Target, a bacterial GDP-mannose pyrophosphatase: MAPDIRTTATRIVYENRWMRVREDAIERRDGSQGIYGVVEKTDFAVIAPIDDGLIHLVEQYRYPVQGRYWELPQGSWEDAPGTDPLELARAELREETGLTAQTMLHVGHLYECYGYSTQGYHIYLARGLRPGKAQRESTEQDMVSRAFPVEEALAMISDGLIKDAATVAALGLLRLKGLM

Starting design, a 66-residue minibinder: EEPDYDKLIEVYRWAKERYARQGRALYGFDPDDPDERAKAAELGVDLSDYDEDTLARAAARYLRSQ

Computed backbone of the complex, before any changes:
């Protein structure tokens, strides 16, 4: 089956350790031509650690928006893009919160901003939580983790204290599936 | 060793009600808040004796009882 839009040429216009930006020449079904800018980033994992009516969040500074916000534990391994999403999720949970989980249920996969980026994320529900020692990266020294009652974390979303779209989407999907 | 959840729940209920009268929302305990500490002290409780998970459990128990 021919795709709705065909790539006719590709060039990398910017690259660093975390992302590539390409500009593609494209052809539509009617033969018209155009360009498409694409930000390539590896997928990340988002983990909702929920036990006993509590949800564990992290707070960190987000340089592009120059603010600190609460969010679900999340992260990626830019140097290992083929890593099993479950392995990544377990590692990020332990590194950011110190928690391990007896169960990690895959809830879904969503795209971050598919109008211009390839990046998606896998969502996991973590239960049977056990505390342990966090092992935050050197760039995560400001990160804090804390448990909140689930209903108050949801109120933080509706009240604008949580601004991470992936966190809101993950919790929304959990609610829609009756998992929360 | 068992946390006194009944007293912690009472502190949290009081704090939620106080915030509500002011048109504000409280998201989990704020154990550094002087008013929460003072209320806890009235009940013989020092909030600094409890880790964040214990306080979060007390808050969650209150909310489930509503």
């Amino acid at each position: 089956m021919a795709p709705d839009i065909r790539t006719t040429a590709t060039r990398i216009v910017y690259e660093n350790r975390w992302m590539r930006v390409r500009e593609d020449a494209i052809e539509r079904r009617d033969g018209s031509q155009g360009i498409y800018g694409v930000v390539e980033k590896t997928d990340f994992a988002v983990i909702a650690p929920i036990d006993d009516g509590l949800i564990h969040l992290v707070e960190q500074y987000r340089y592009p928006v120059q603010g600190r916000y609460w969010e679900l534990p999340q992260g990626s391994w830019e140097d290992a893009p083929g890593t099993d999403p479950l392995e990544l999720a377990r590692a990020e949970l332990r590194e950011e919160t110190g928690l391990t989980a007896q169960t990690m249920l895959h809830v879904g996969h969503l795209y971050e901003c598919y109008g211009y980026s390839t990046q998606g994320y896998h969502i996991y529900l973590a239960r049977g939580l056990r505390p342990g020692k966090a092992q935050r990266e050197s760039t995560e020294q400001d990160m804090v983790s804390r448990a909140f009652p689930v209903e108050e974390a949801l109120a933080m979303i509706s009240d604008g204290l949580i601004k991470d779209a992936a966190t809101v989407a993950a919790l929304g999907l959990l609610r829609l599936k009756g998992l929360m | 060793e068992e946390p006194d959840y009944d007293k912690l729940i009472e502190v949290y209920r009081w704090a939620k009600e106080r915030y509500a009268r002011q048109g504000r929302a409280l998201y989990g305990f704020d154990p550094d808040d002087p008013d929460e500490r003072a209320k806890a002290a009235e009940l013989g409780v020092d909030l600094s004796d409890y880790d964040e998970d214990t306080l979060a459990r007390a808050a969650a128990r209150y909310l489930r009882s509503q």

The target's site spans strand residues L54, H56 and R146 to P149, helix residues E151, E152, A155, M156 and D159, and loop residues D52 and L161. The binder meets it with helix 1, where Y12 and K16 bond to target E152, a loop including Y27 to F29, and helix 3.

All structures and binding outcomes here are computed predictions, with nothing measured in an assay. Each design is compared with the baseline, the best so far, initially the starting design. Swaps always name binder residues.

## Design 1

Q: What do A59L, A60G and L63N do in helix 3?

A: They are predicted to impair binding, and no reliable pose emerges. All three original residues lie against target P149. Glycine may loosen the helix and asparagine gives up nonpolar surface, but the effects cannot be separated.

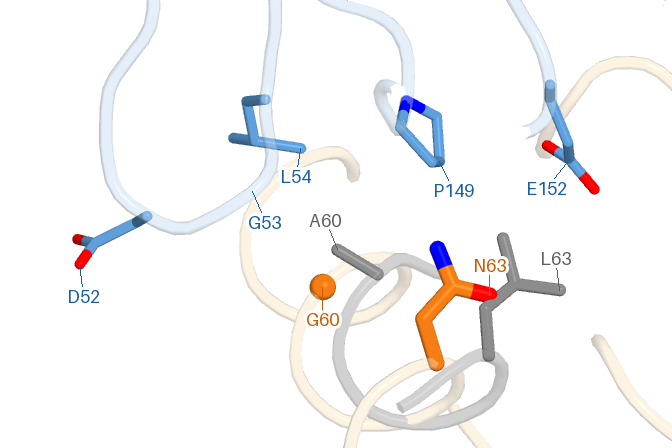
L63N and A60G laid onto the earlier pose near target L54, P149 and E152, with old side chains gray, new ones orange and target residues blue. These views use one predicted model apiece and draw its polar contacts as dashes; only those that persist from model to model count as bonds in the text.

## Design 2

Q: How do G28A, A59H and A60K fare together?

A: The design underperforms in silico, without a dependable pose. Binder G28 originally makes a backbone hydrogen bond to target E152, and both alanines touch target P149. Larger, polar replacements may crowd that proline, though no swap is isolated.

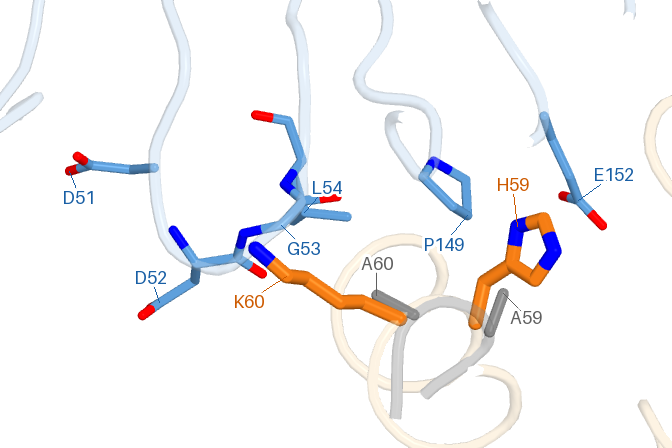
A60K and A59H laid onto the earlier pose near target L54, P149 and E152.

## Design 3

Q: What happens with A56S in helix 3?

A: The modelled interaction gets weaker and its placement becomes uncertain. Alanine rests on target L54 and A147, a nonpolar patch that probably offers a hydroxyl little in exchange for shedding water.

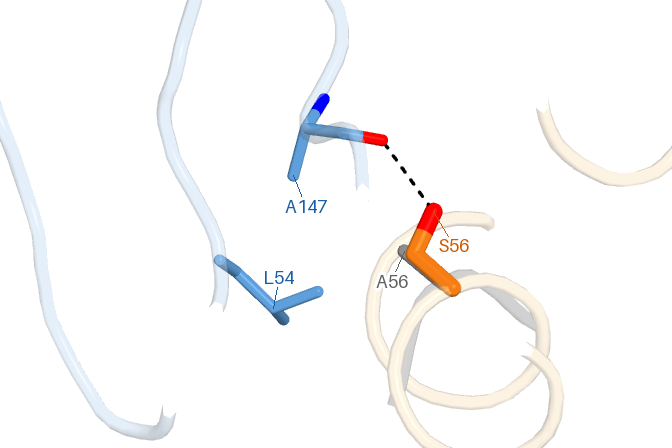
A56S beside target L54 and A147.

## Design 4

Q: What about Y27M, A60F and R64K?

A: This combination is predicted to bind worse, with no trustworthy pose. It alters binder Y27's contacts along the target helix, A60's fit against target L54 and P149, and R64's hydrogen bond to the backbone of target D52. Any could matter.

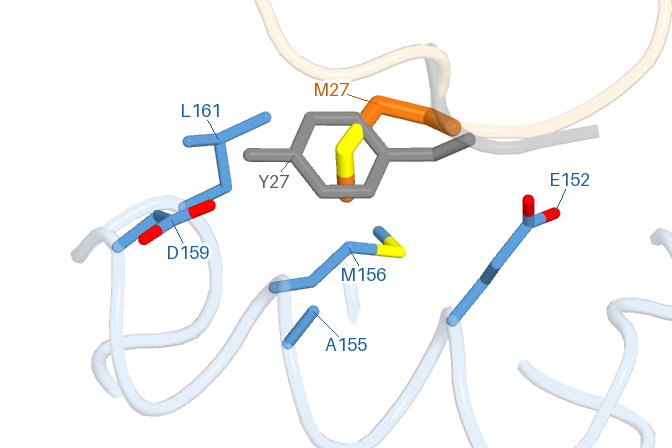
Y27M laid onto the earlier pose near target A155, M156, D159 and L161.

## Design 5

Q: How does D53Y in helix 3 affect the complex?

A: It is predicted to stabilize the complex greatly and becomes the baseline. Aspartate only grazes target L54, H56 and A147, whereas tyrosine packs against H56 and A147. The broad ring likely covers surface that a short, charged side chain leaves unused. Binder R64 also gains a salt bridge to target D52, while binder R57 leaves target L54.

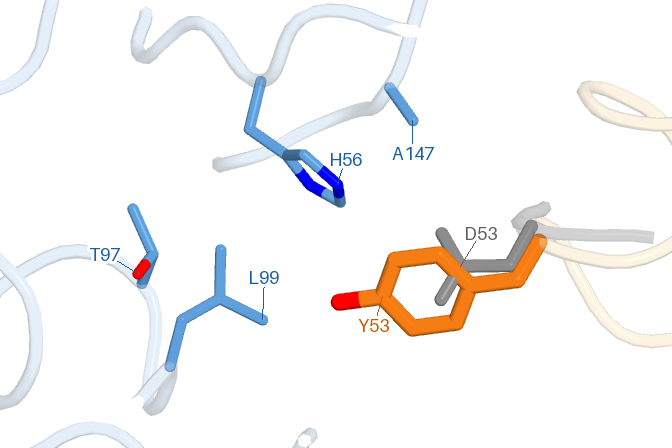
D53Y beside target H56, T97, L99 and A147.

## Design 6

Q: What does A56W do?

A: It is predicted to impair binding severely, and the pose becomes unreliable. Tryptophan is probably too bulky for the space alanine occupies against target L54 and A147.

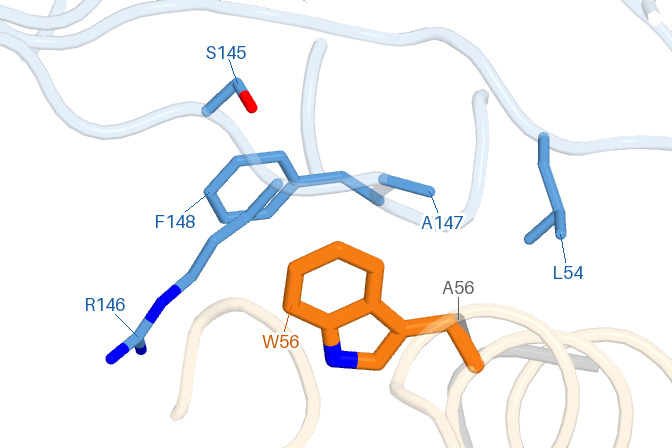
A56W near target L54, R146, A147 and F148.

## Design 7

Q: How does the loop respond to A25N, Y27L and F29E?

A: The design underperforms badly in silico and finds no dependable placement. Leucine cannot reproduce binder Y27's hydrogen bond to target D159, which binder A25 only brushes. Position 29, whose backbone originally bonds to target R146, trades a ring for a charge. The responsible swap is unclear.

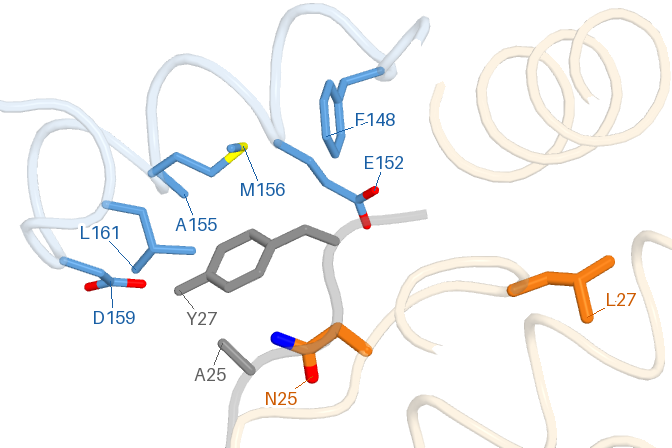
Y27L and A25N laid onto the earlier pose near target M156, D159 and L161.

## Design 8

Q: What follows from P31L in the loop?

A: Predicted binding is essentially unchanged, so the baseline stays. Neither residue keeps steady contact with the target, which may explain the indifference.

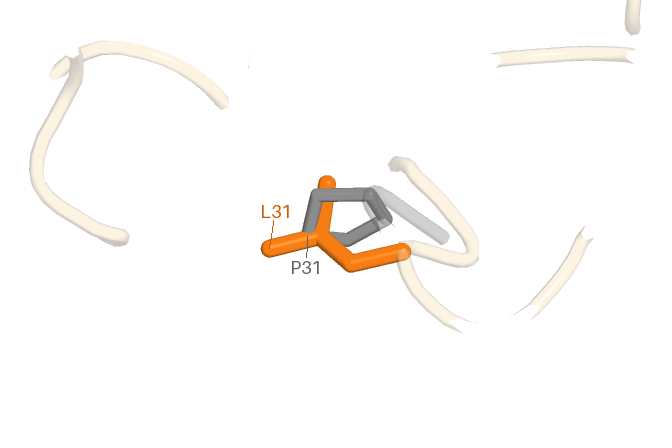
P31L, with no target residue close enough to draw.

## Design 9

Q: How does A59Q fare in helix 3?

A: The modelled interaction gets much weaker. Baseline alanine just skims target P149, while glutamine packs against it and hydrogen-bonds to target E152. However, binder Y12's packing and G28's backbone bond to E152 disappear, as does binder Y27's contact with target F148. The longer side chain may unsettle its neighbors, so added contacts need not help.

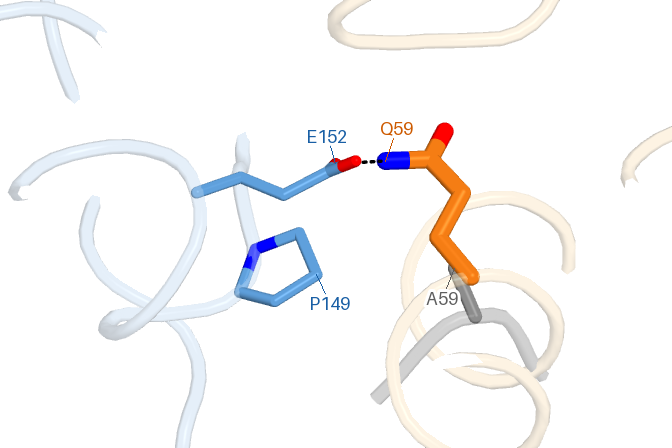
A59Q beside target P149 and E152.

## Design 10

Q: What does G28F do in the loop?

A: It performs about level in silico and is not kept. Phenylalanine packs against target R146 and F148, but glycine's backbone bond to target E152 goes. Also lost are binder Y12's packing on E152, Y27's on F148 and F29's backbone bond to R146. Gains and losses seem to cancel.

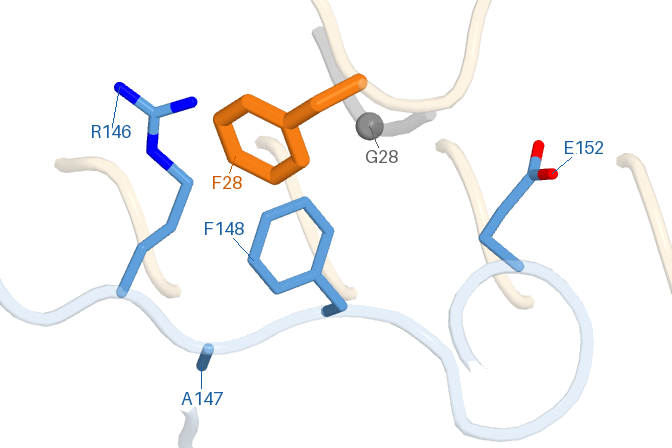
G28F near target R146, F148 and E152.

## Design 11

Q: What is the effect of A56L?

A: It is predicted to destabilize the complex, although leucine still touches target L54 and A147. Binder Y53 gains a hydrogen bond to target D52, and binder L63 reaches target E151. Meanwhile binder Y12 loses packing on target E152, Y27 leaves target A155, and F29 loses its bond to target R146. The extra bulk plausibly shifts the binder.

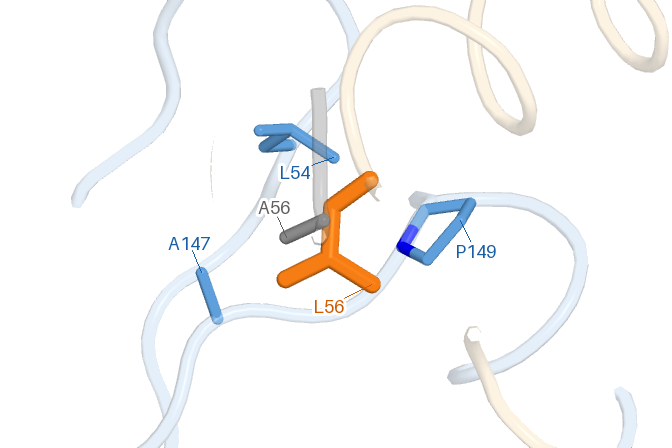
A56L beside target L54, A147 and P149.

## Design 12

Q: And A56P?

A: It is predicted to bind far worse, with no credible pose. Proline lacks the backbone NH that a helix uses for hydrogen bonding, so it may distort helix 3 where alanine meets target L54 and A147.

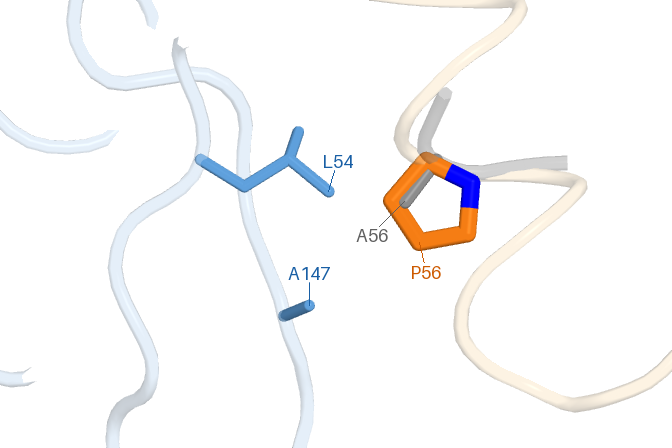
A56P beside target L54 and A147.

## Design 13

Q: What happens with F29I in the loop?

A: The modelled interaction weakens sharply and the pose is uncertain. Binder F29 bonds to target R146 through its backbone, which isoleucine shares, so contacts do not explain this. The ring may support the loop's shape.

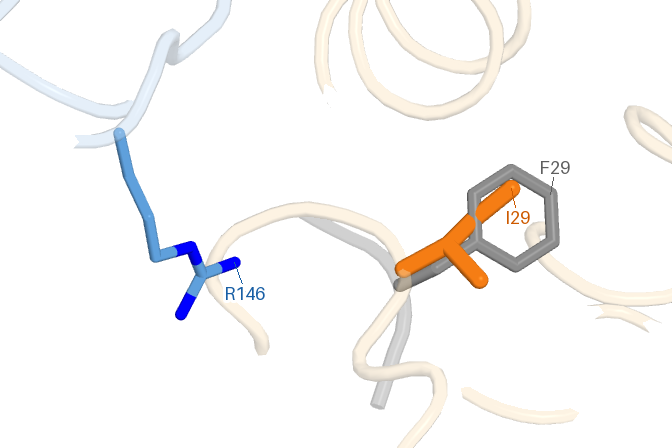
F29I near target R146.

## Design 14

Q: How does A60F fare alone?

A: It is predicted to destabilize the complex heavily, leaving no reliable placement. Alanine sits against target L54 and P149, apparently without room for a ring.

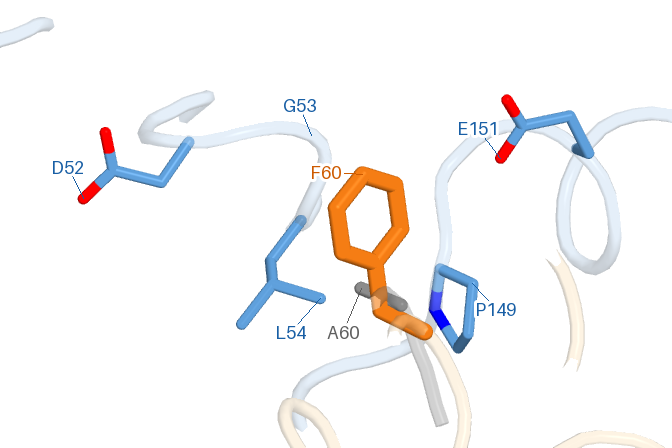
A60F near target D52, L54 and P149.

## Design 15

Q: What comes of A56I, A59S and L63I?

A: The design is predicted to bind much worse and lacks a convincing pose. These positions originally face target L54, A147, P149 and E152. All three replacements favor helices less than the residues they replace, which may contribute, but none can be singled out.

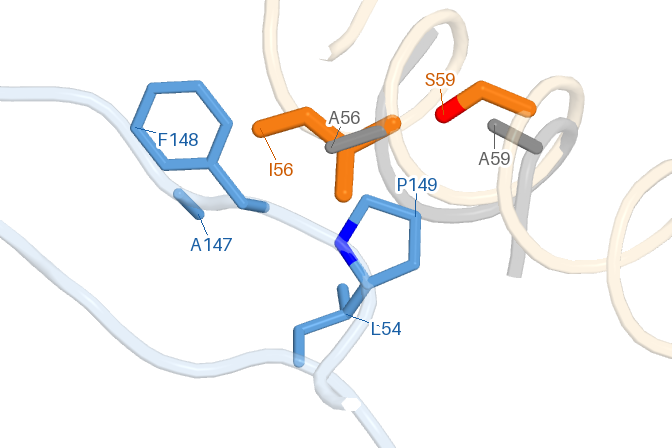
A56I and A59S near target L54, A147 and P149.

## Design 16

Q: What does Y27M do alone?

A: It is predicted to impair binding greatly, with no dependable pose. Baseline tyrosine covers target F148, A155, M156, D159 and L161 and hydrogen-bonds to D159. Methionine has neither ring nor hydroxyl, suggesting that nonpolar character alone is insufficient.

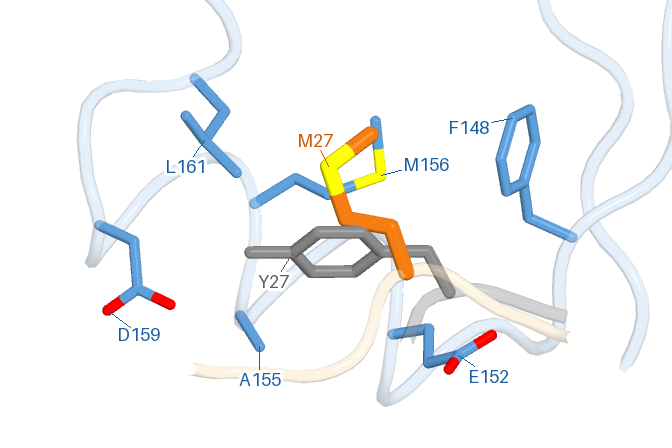
Y27M near target F148, A155, M156, D159 and L161.

## Design 17

Q: How do I9V in helix 1, G28F in the loop and E52D in helix 3 combine?

A: The design outperforms the baseline in silico and replaces it. Binder E52 packs on target R146 and A147 and bonds to A147's backbone; the shorter aspartate packs on R146 and forms a salt bridge with it. G28F repeats its earlier exchange of contacts, and binder A59 settles against target P149. Position 9 has no steady target contact before or after. Since G28F alone is neutral, the salt bridge is a plausible contributor, but E52D is never tested separately.

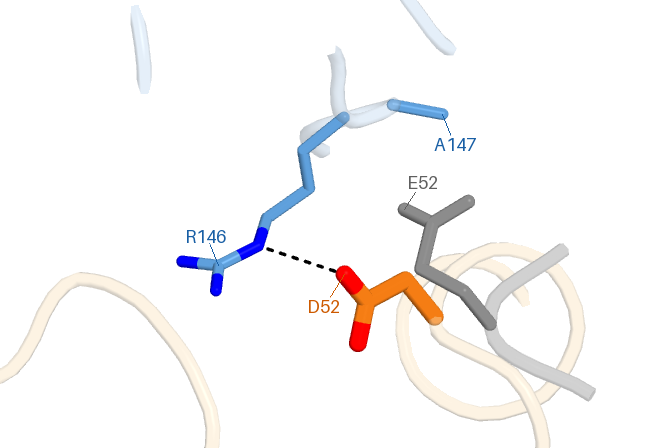
E52D beside target R146 and A147.

## What the predictions favor

Design 17 is the best overall, carrying I9V, G28F, E52D and D53Y. It has a confidently modelled interface and is predicted to bind far better than the starting design.

Final sequence: EEPDYDKLVEVYRWAKERYARQGRALYFFDPDDPDERAKAAELGVDLSDYDDYTLARAAARYLRSQ

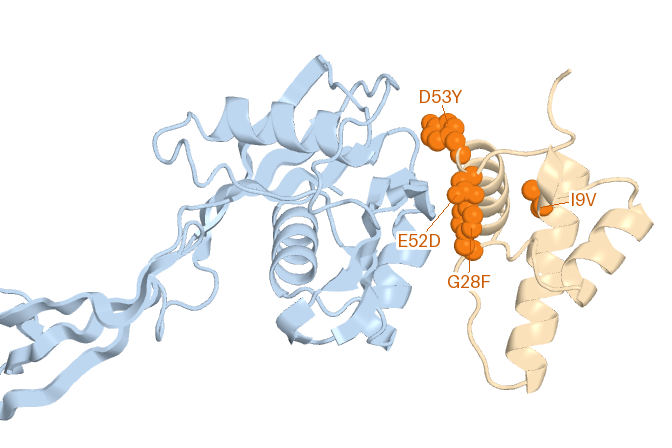
The final complex, with the target pale blue, the binder pale orange and side chains that differ from the start as orange spheres.

The predictions favor two binder tyrosines: Y27, covering target A155, M156 and L161 and bonding to D159, and Y53, over target L54, H56 and A147. Between them lies a close fit that suits small, nonpolar, helix-forming residues, with binder A56 against target L54 and A147, and binder A59 and A60 against target P149 alongside binder L63.

Polar partners complete the modelled interface. Binder Y12 and K16, never varied, engage target E152, and binder D52 pairs with target R146. A ring at binder position 28 is tolerated against target R146 and F148.

The predictions disfavor enlarging binder positions 56, 59 or 60, placing serine or proline at 56, and giving up the aromatic side chains at 27 and 29.